The target is a thioesterase from Alphaproteobacteria.

Target sequence: MTLNIKKAGLEMVERANSSEKQVFGSFYLSRLLGLNISFKNNKCFVAFNSIPTLFNPQGTLHGGIISTLMDISMGHLFEKEQLAGTTIELKTNFLLPIRTEKIICEGSYIKKGKTISVMEAKLYRNDKKLAAYSTSTWKVFEKN

Starting minibinder sequence: SYMSEEEWIDILLDAALKKLEDPEDREEAKDILKYMYKDLGEEKFIEVAEEQAKDPKHKELVELMEEVAEEMQ

Backbone model:
């Protein structure tokens, strides 16, 4: 059965609408994109199924979606620390194209500061090769 | 730069376990395991399930893996 971009788009919205949650690990965007977020060894992992509905016109996963996944993997590290943070800077290098496949993105601290933190993310394709690399800088707050 | 197959599998299993903490997310956990079945093939998937069965805290995960294996045959 051939993937239908419109049908897949409807399924994404249905999945997003299936819950009222707006928390780390499960919020509308995470459900819309079908993200599976977990923590292991002081890293955050985001598992994601790349589908044509999210491709650029040239037929690979849109760089904006890639950057979004990497930002989420880094930002969720604050949840593990019971902190809050907001992105100051995000830089992504796109190394390999991603097509219809599962990917895993890992986020981790480079420098954990009290008011400024620096993080990195690595995104891997189904063939286990590194397809994107990101660094970011965050302003840190205490969670209210 | 590569992620090992063992690490890839472990991350997906941890993601499924995390989803299983909430009964509302059981179908999402099942979708992760269906992907793993397709990616690994039946023999390897069953081997992974047998290894997970050694941990009593993973009983629900293993039960779901068994459901997936029966459905995907």
């Amino acid at each position: 059965m051939t993937l239908n971009i419109k049908k897949a788009g409807l399924e994404m919205v249905e999945r997003a609408n299936s819950s009222e949650k707006q928390v780390f690990g499960s919020f509308y965007l995470s459900r819309l994109l079908g993200l599976n977020i977990s923590f292991k060894n002081n890293k955050c992992f985001v598992a994601f199924n790349s589908i044509p509905t999210l491709f650029n016109p040239q037929g690979t996963l849109h760089g904006g979606i890639i950057s979004t996944l990497m930002d989420i993997s880094m930002g969720h590290l604050f949840e593990k620390e019971q902190l809050a943070g907001t992105t100051i800077e995000l830089k992504t290098n796109f190394l390999l194209p991603i097509r219809t496949e599962k990917i895993i993105c890992e986020g981790s601290y480079i420098k954990k500061g009290k008011t400024i933190s620096v993080m990195e993310a690595k995104l891997y394709r189904n063939d286990k090769k590194l397809a994107a690399y990101s660094t970011s800088t965050w302003k840190v707050f205490e969670k209210n | 730069s590569y992620m090992s197959e063992e690490e890839w599998i472990d991350i997906l299993l941890d993601a499924a376990l995390k989803k299983l903490e909430d009964p509302e997310d059981r179908e999402e956990a099942k979708d992760i395991l269906k992907y793993m079945y397709k990616d690994l093939g039946e023999e390897k998937f069953i081997e992974v399930a047998e290894e997970q069965a050694k941990d009593p805290k993973h009983k629900e995960l293993v039960e779901l893996m068994e459901e997936v294996a029966e459905e995907m045959q």

All structures and binding outcomes described here come from computation, not from experiment.

The first mutant carries K19->E in helix 1 of the binder, where the lysine rests against the target's N36. Binding is evaluated against the starting design, the initial reference, and is predicted to suffer badly. No reliable pose emerges, so there are no contacts to explain why. The reference keeps K19.

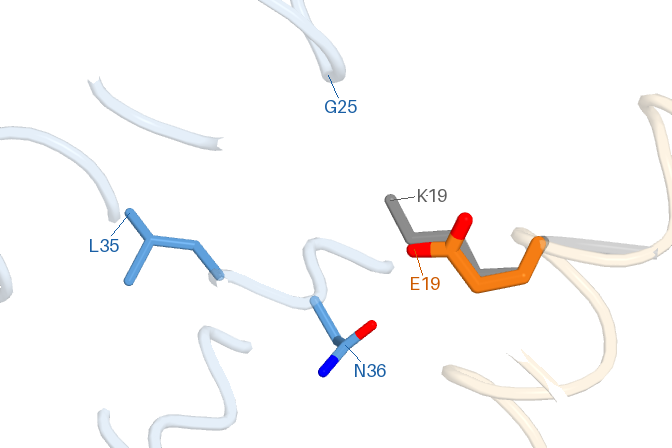
K19->E laid onto the reference pose near target G25, L35 and N36, with the old side chain gray, the new one orange and target residues blue. These views use one predicted model apiece and draw its polar contacts as dashes; the discussion ignores those that don't recur across predictions.

Binder A15, also in helix 1, only grazes target N36 and S38. Following A15->Q, the complex shows improved predicted binding. The glutamine packs against both residues and hydrogen-bonds to S38 and to the backbone of target N36 and F45. Its amide probably reaches polar groups that a methyl cannot use, outweighing the loss of a salt bridge from binder D14 to target K40 and of K19's packing. This mutant becomes the reference.

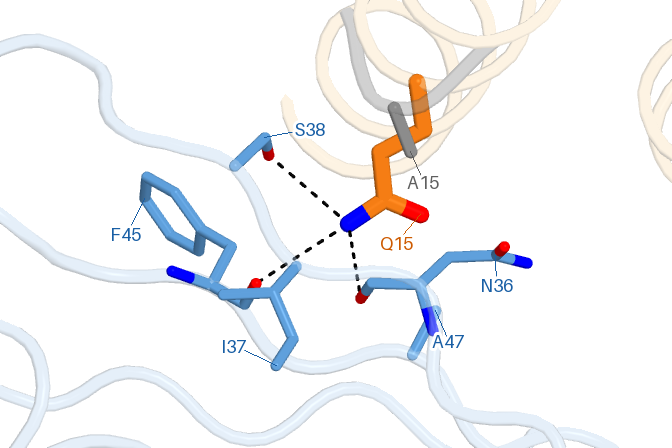
A15->Q beside target N36, I37, S38, F45 and A47.

L12->E replaces a helix 1 leucine that lies against target K102 and I104. The mutant is predicted to be a stronger binder than the reference. The glutamate gives up I104 but still packs against K102 and now forms a salt bridge with it, so pairing with the lysine's charge seems worth more than the hydrophobic contact. The substitution is carried forward alongside Q15.

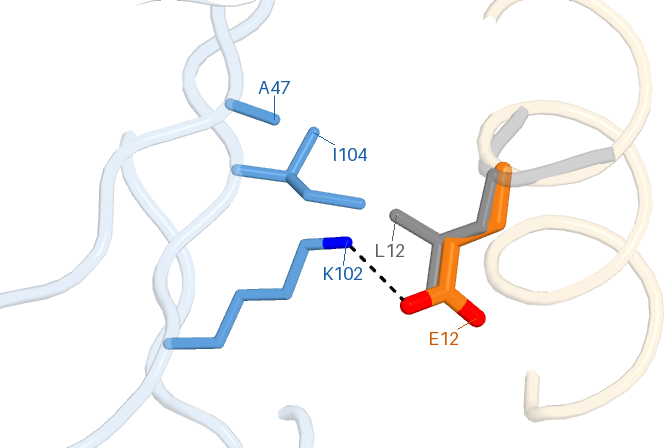
L12->E with target A47, K102 and I104.

The neighboring binder residue, I11, sits on target F45 and I104. Scoring I11->M suggests much poorer binding, and the mutant cannot be placed with confidence. Methionine is also hydrophobic, but its longer, flexible chain may fit this spot less well than a compact, branched one. I11 stays.

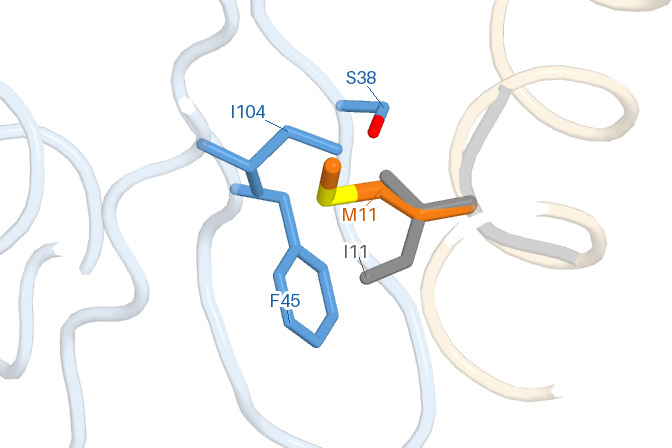
I11->M laid onto the reference pose near target S38, F45 and I104.

S1->L/D10->E/Q15->S alters the binder's N-terminal contact with target L130, an aspartate just within reach of target K40, and the hydrogen-bonding glutamine. Together the substitutions are predicted to hurt binding severely. L1 and E10 make much the same contacts as before, whereas S15 loses the hydrogen bonds and only brushes N36. The short serine is the likeliest cause, though this mutant does not isolate it. None of the three is kept.

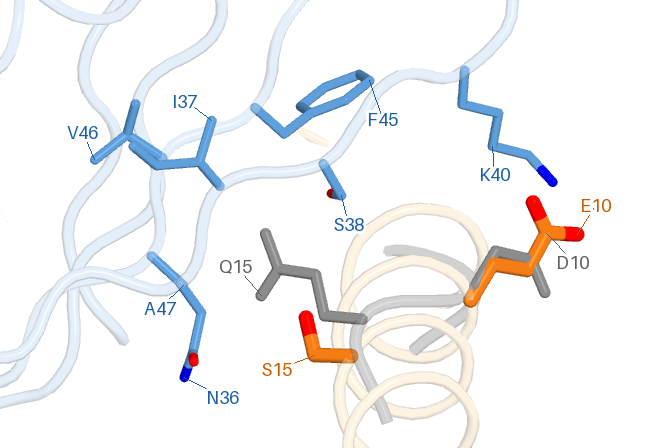
Q15->S and D10->E with target N36, I37, S38, K40, F45, V46 and A47.

E7->V/W8->V/Y35->D spans two binder helices. E7 lies near the like-charged target E106, W8 packs against target K102, I103, I104, Y124, R125, N126 and K128, and Y35 in helix 2 leans on target N49 and K102. Following these substitutions, modelled binding is greatly impaired. V7 has no lasting contact, V8 reaches only I104 and K128, and D35 hydrogen-bonds to N49. Binder D39 also loses its links to target N126 and K128. Any relief of charge repulsion is apparently outweighed by these losses, and the reference stands.

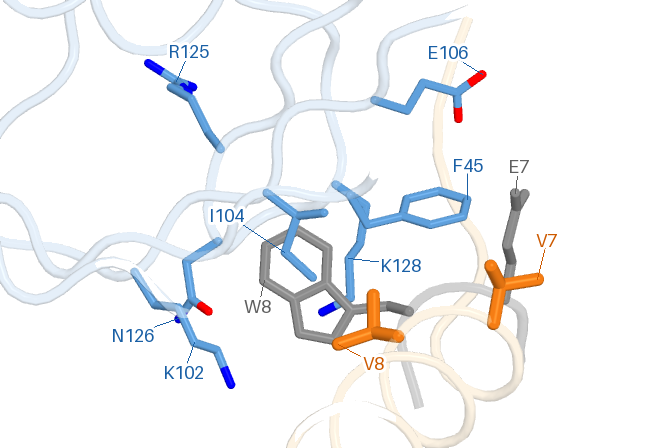
W8->V and E7->V with target F45, K102, I104, E106, R125, N126 and K128.

K38->E reverses the charge of a binder residue in helix 2 that has no persistent contact with the target. The mutant is predicted to bind about as well as the reference. The glutamate finds no partner either, which probably explains the indifference, and it is not adopted.

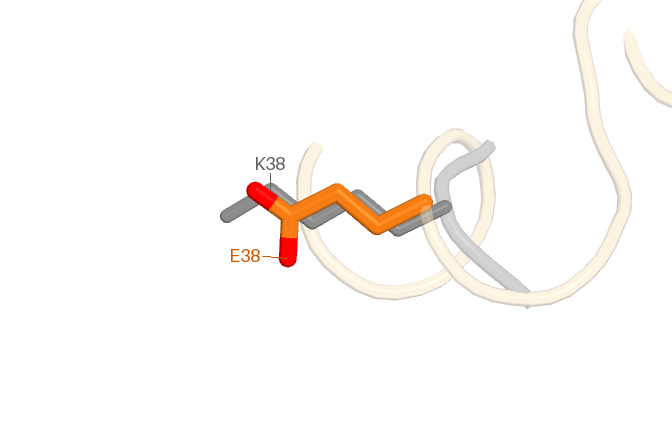
K38->E, with no target residue close enough to be drawn.

Y2, in the binder's N-terminal loop, lies against target K128 and K129. Scoring Y2->H suggests essentially unchanged binding. The histidine retains only K129, so the tyrosine's contact with K128 appears to contribute little. The reference keeps Y2.

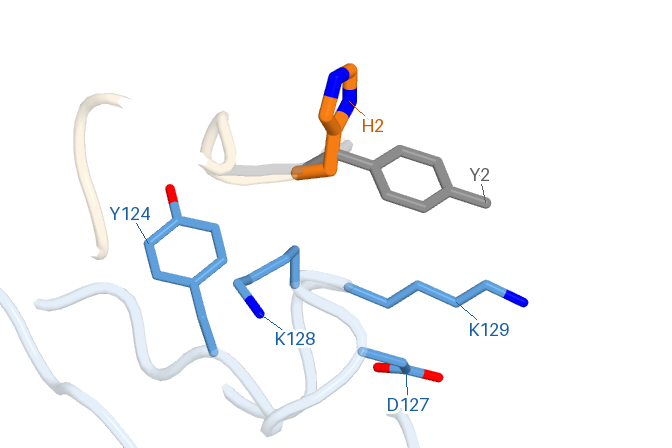
Y2->H beside target Y124, D127, K128 and K129.

Q15->K replaces the binder amide that hydrogen-bonds to target S38 and the backbone of N36 and F45. This substitution is predicted to hurt binding badly, and it yields no dependable pose. Lysine can donate hydrogen bonds but cannot accept them, and it brings a positive charge, either of which could clash with what this site needs. Q15 remains.

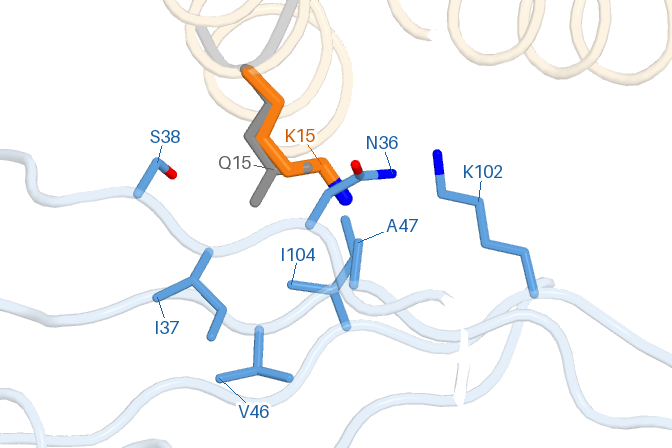
Q15->K laid onto the reference pose near target N36, I37, S38, V46, A47, K102 and I104.

Binder E12 packs against target K102 and forms a salt bridge with it. Following E12->R, the complex shows a steep fall in predicted binding. The arginine leaves K102 and lies against target A47 and I104. The order at this position, glutamate over leucine and over arginine, is what a nearby positive charge would be expected to favor. E12 is retained.

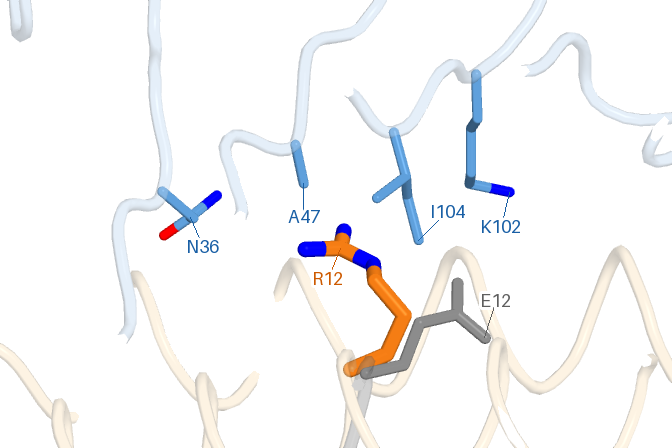
E12->R with target N36, A47, K102 and I104.

W8->V now appears alone, replacing the binder tryptophan that spans target K102 to I104, Y124 to N126, and K128. The mutant is predicted to be a far weaker binder. Valine again touches only I104 and K128, and binder D39 trades its salt bridge with K128 for one with target K102. The small side chain presumably cannot cover the surface that the indole does. This substitution alone is enough for a loss of the kind seen in E7->V/W8->V/Y35->D, and W8 stays.

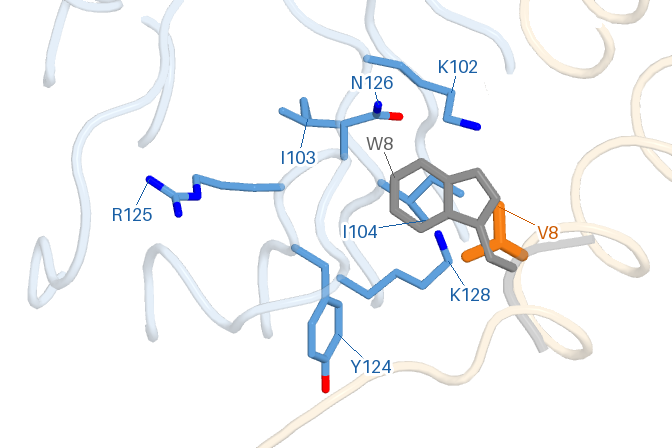
W8->V with target K102, I103, I104, Y124, R125, N126 and K128.

In helix 2, binder D39 hydrogen-bonds to target N126 and forms a salt bridge with K128. Scoring D39->E suggests much poorer binding. The glutamate keeps the hydrogen bond but not the salt bridge, while binder W8 comes away from target K102 and I103, and binder S1 stops packing against L130. One extra methylene seems to upset the surrounding fit even though the charge is conserved. The reference keeps D39.

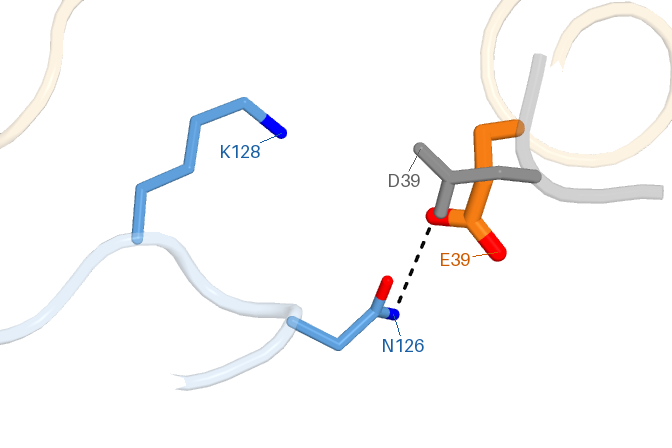
D39->E beside target N126 and K128.

K19->E returns, this time on the reference containing E12 and Q15, where the lysine only skims target N36. The substitution is predicted neither to help nor to hurt appreciably, and it is not kept. The glutamate hydrogen-bonds to N36. The contrast with its effect on the starting design shows that a substitution's outcome depends on its background, and here the added polar contacts may make the pose less sensitive to position 19.

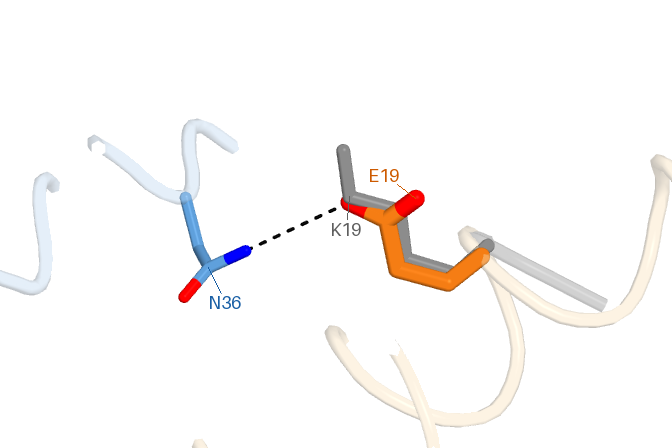
K19->E beside target N36.

Q15->Y puts an aromatic ring where the binder's glutamine hydrogen-bonds to target N36, S38 and F45. Following this substitution, predicted binding is impaired. Tyrosine keeps the backbone hydrogen bonds and extends the packing to target I37 and A47, but it loses the hydrogen bond to S38. Binder I32 and Y35 also lose contact with target N36 and N49, respectively. The ring's bulk may shift helix 2, and its extra packing does not appear to compensate. Q15 is retained.

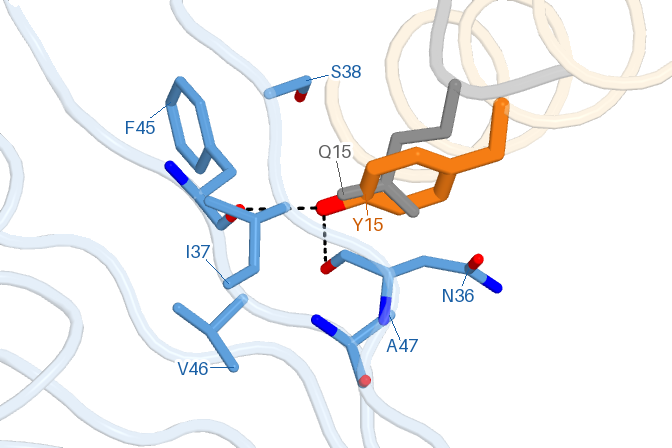
Q15->Y with target N36, I37, S38, F45, V46 and A47.

M3->F/E7->Y/K19->T changes three binder residues. M3 packs against target Y124 and makes a backbone hydrogen bond with K128, E7 is near target E106, and K19 grazes N36. The mutant is predicted to be a much weaker binder and has no trustworthy pose. Two new aromatic rings might crowd the interface, but no single substitution can be blamed. The reference is unchanged.

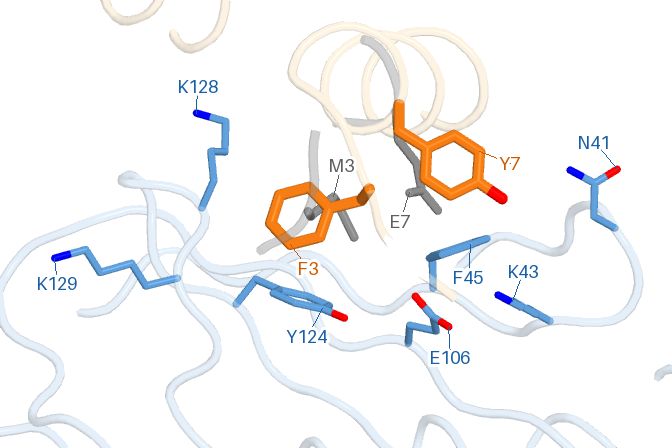
M3->F and E7->Y laid onto the reference pose near target N41, K43, F45, E106, Y124, K128 and K129.

I11->V/D14->T/K18->D runs along helix 1 of the binder. I11 sits on target F45 and I104, D14 lightly touches target S38 and F39, and K18 has no stable partner. Scoring the combination suggests better binding. V11 preserves both hydrophobic contacts, T14 brushes target S38, F39 and K40, and D18 brushes I37 and S38. Binder D10 now packs against K40 and forms a salt bridge with it. That pairing may account for the gain, although the credit cannot be divided among the substitutions. All three enter the reference.

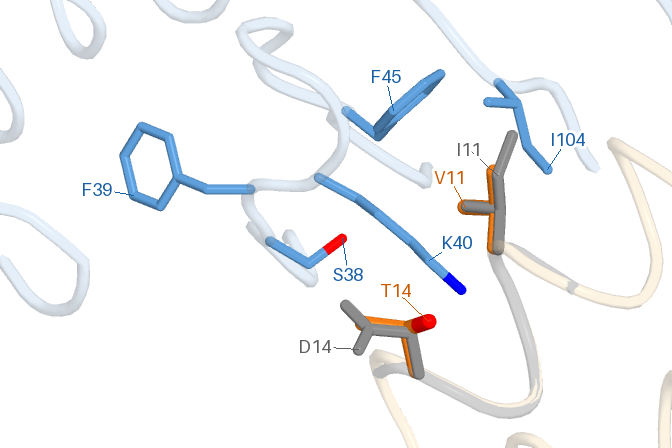
I11->V and D14->T with target S38, F39, K40, F45 and I104.

K19->S/I32->S/Y35->M alters the binder lysine that skims target N36, along with two helix 2 residues that pack against target N36 and K102, respectively. The combination is predicted to hurt binding severely. S19 still grazes N36, S32 leaves N36 and only just reaches K102, and M35 lies against target N49 and K102. Lost packing at position 32 is a plausible cause, but it is not tested alone. The mutant is discarded.

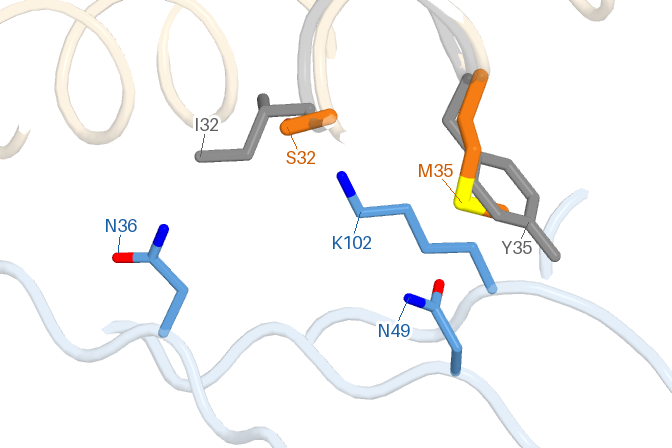
Y35->M and I32->S with target N36, N49 and K102.

The best design overall carries I11->V/L12->E/D14->T/A15->Q/K18->D. Its interface is modelled with confidence, and it is predicted to bind far better than the starting design.

Final sequence: SYMSEEEWIDVELTQALDKLEDPEDREEAKDILKYMYKDLGEEKFIEVAEEQAKDPKHKELVELMEEVAEEMQ

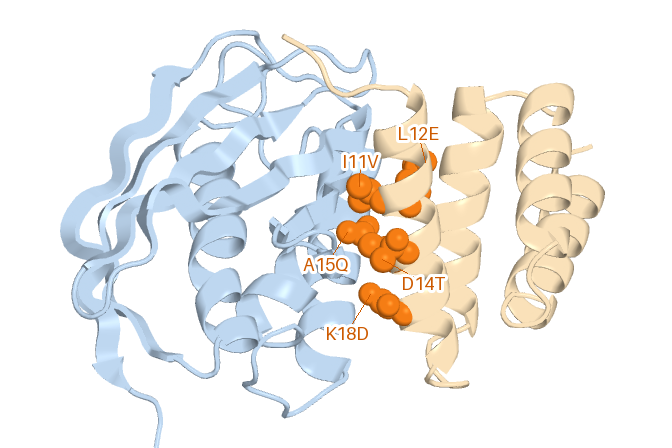
The final complex, with the target pale blue, the binder pale orange and the side chains that differ from the start shown as orange spheres.

Against this target, the predictions favor a hydrophobic center surrounded by well-placed polar groups. Binder position 8 wants a large ring, tryptophan here, to cover the target from K102 to I104 and from Y124 to K128. Position 11 suits a compact, branched valine or isoleucine on target F45 and I104. Position 15 does best with glutamine, which hydrogen-bonds to both target S38 and the nearby strand backbone.

The target's lysines favor acidic partners: binder E12 for K102, D39 for K128 and, less certainly, D10 for K40. The binder's N-terminal backbone hydrogen bonds to target K128 and L130 and the packing of binder I32 and Y35 are sensible to preserve, although their value is not isolated. Binder positions 2 and 38 tolerate the substitutions tried, and position 19 depends on its background.

The predictions argue against valine at binder position 8, methionine at 11, arginine at 12, and lysine, tyrosine or a very short side chain at 15. They also disfavor lengthening D39 to glutamate, because reach appears to matter there as well as charge.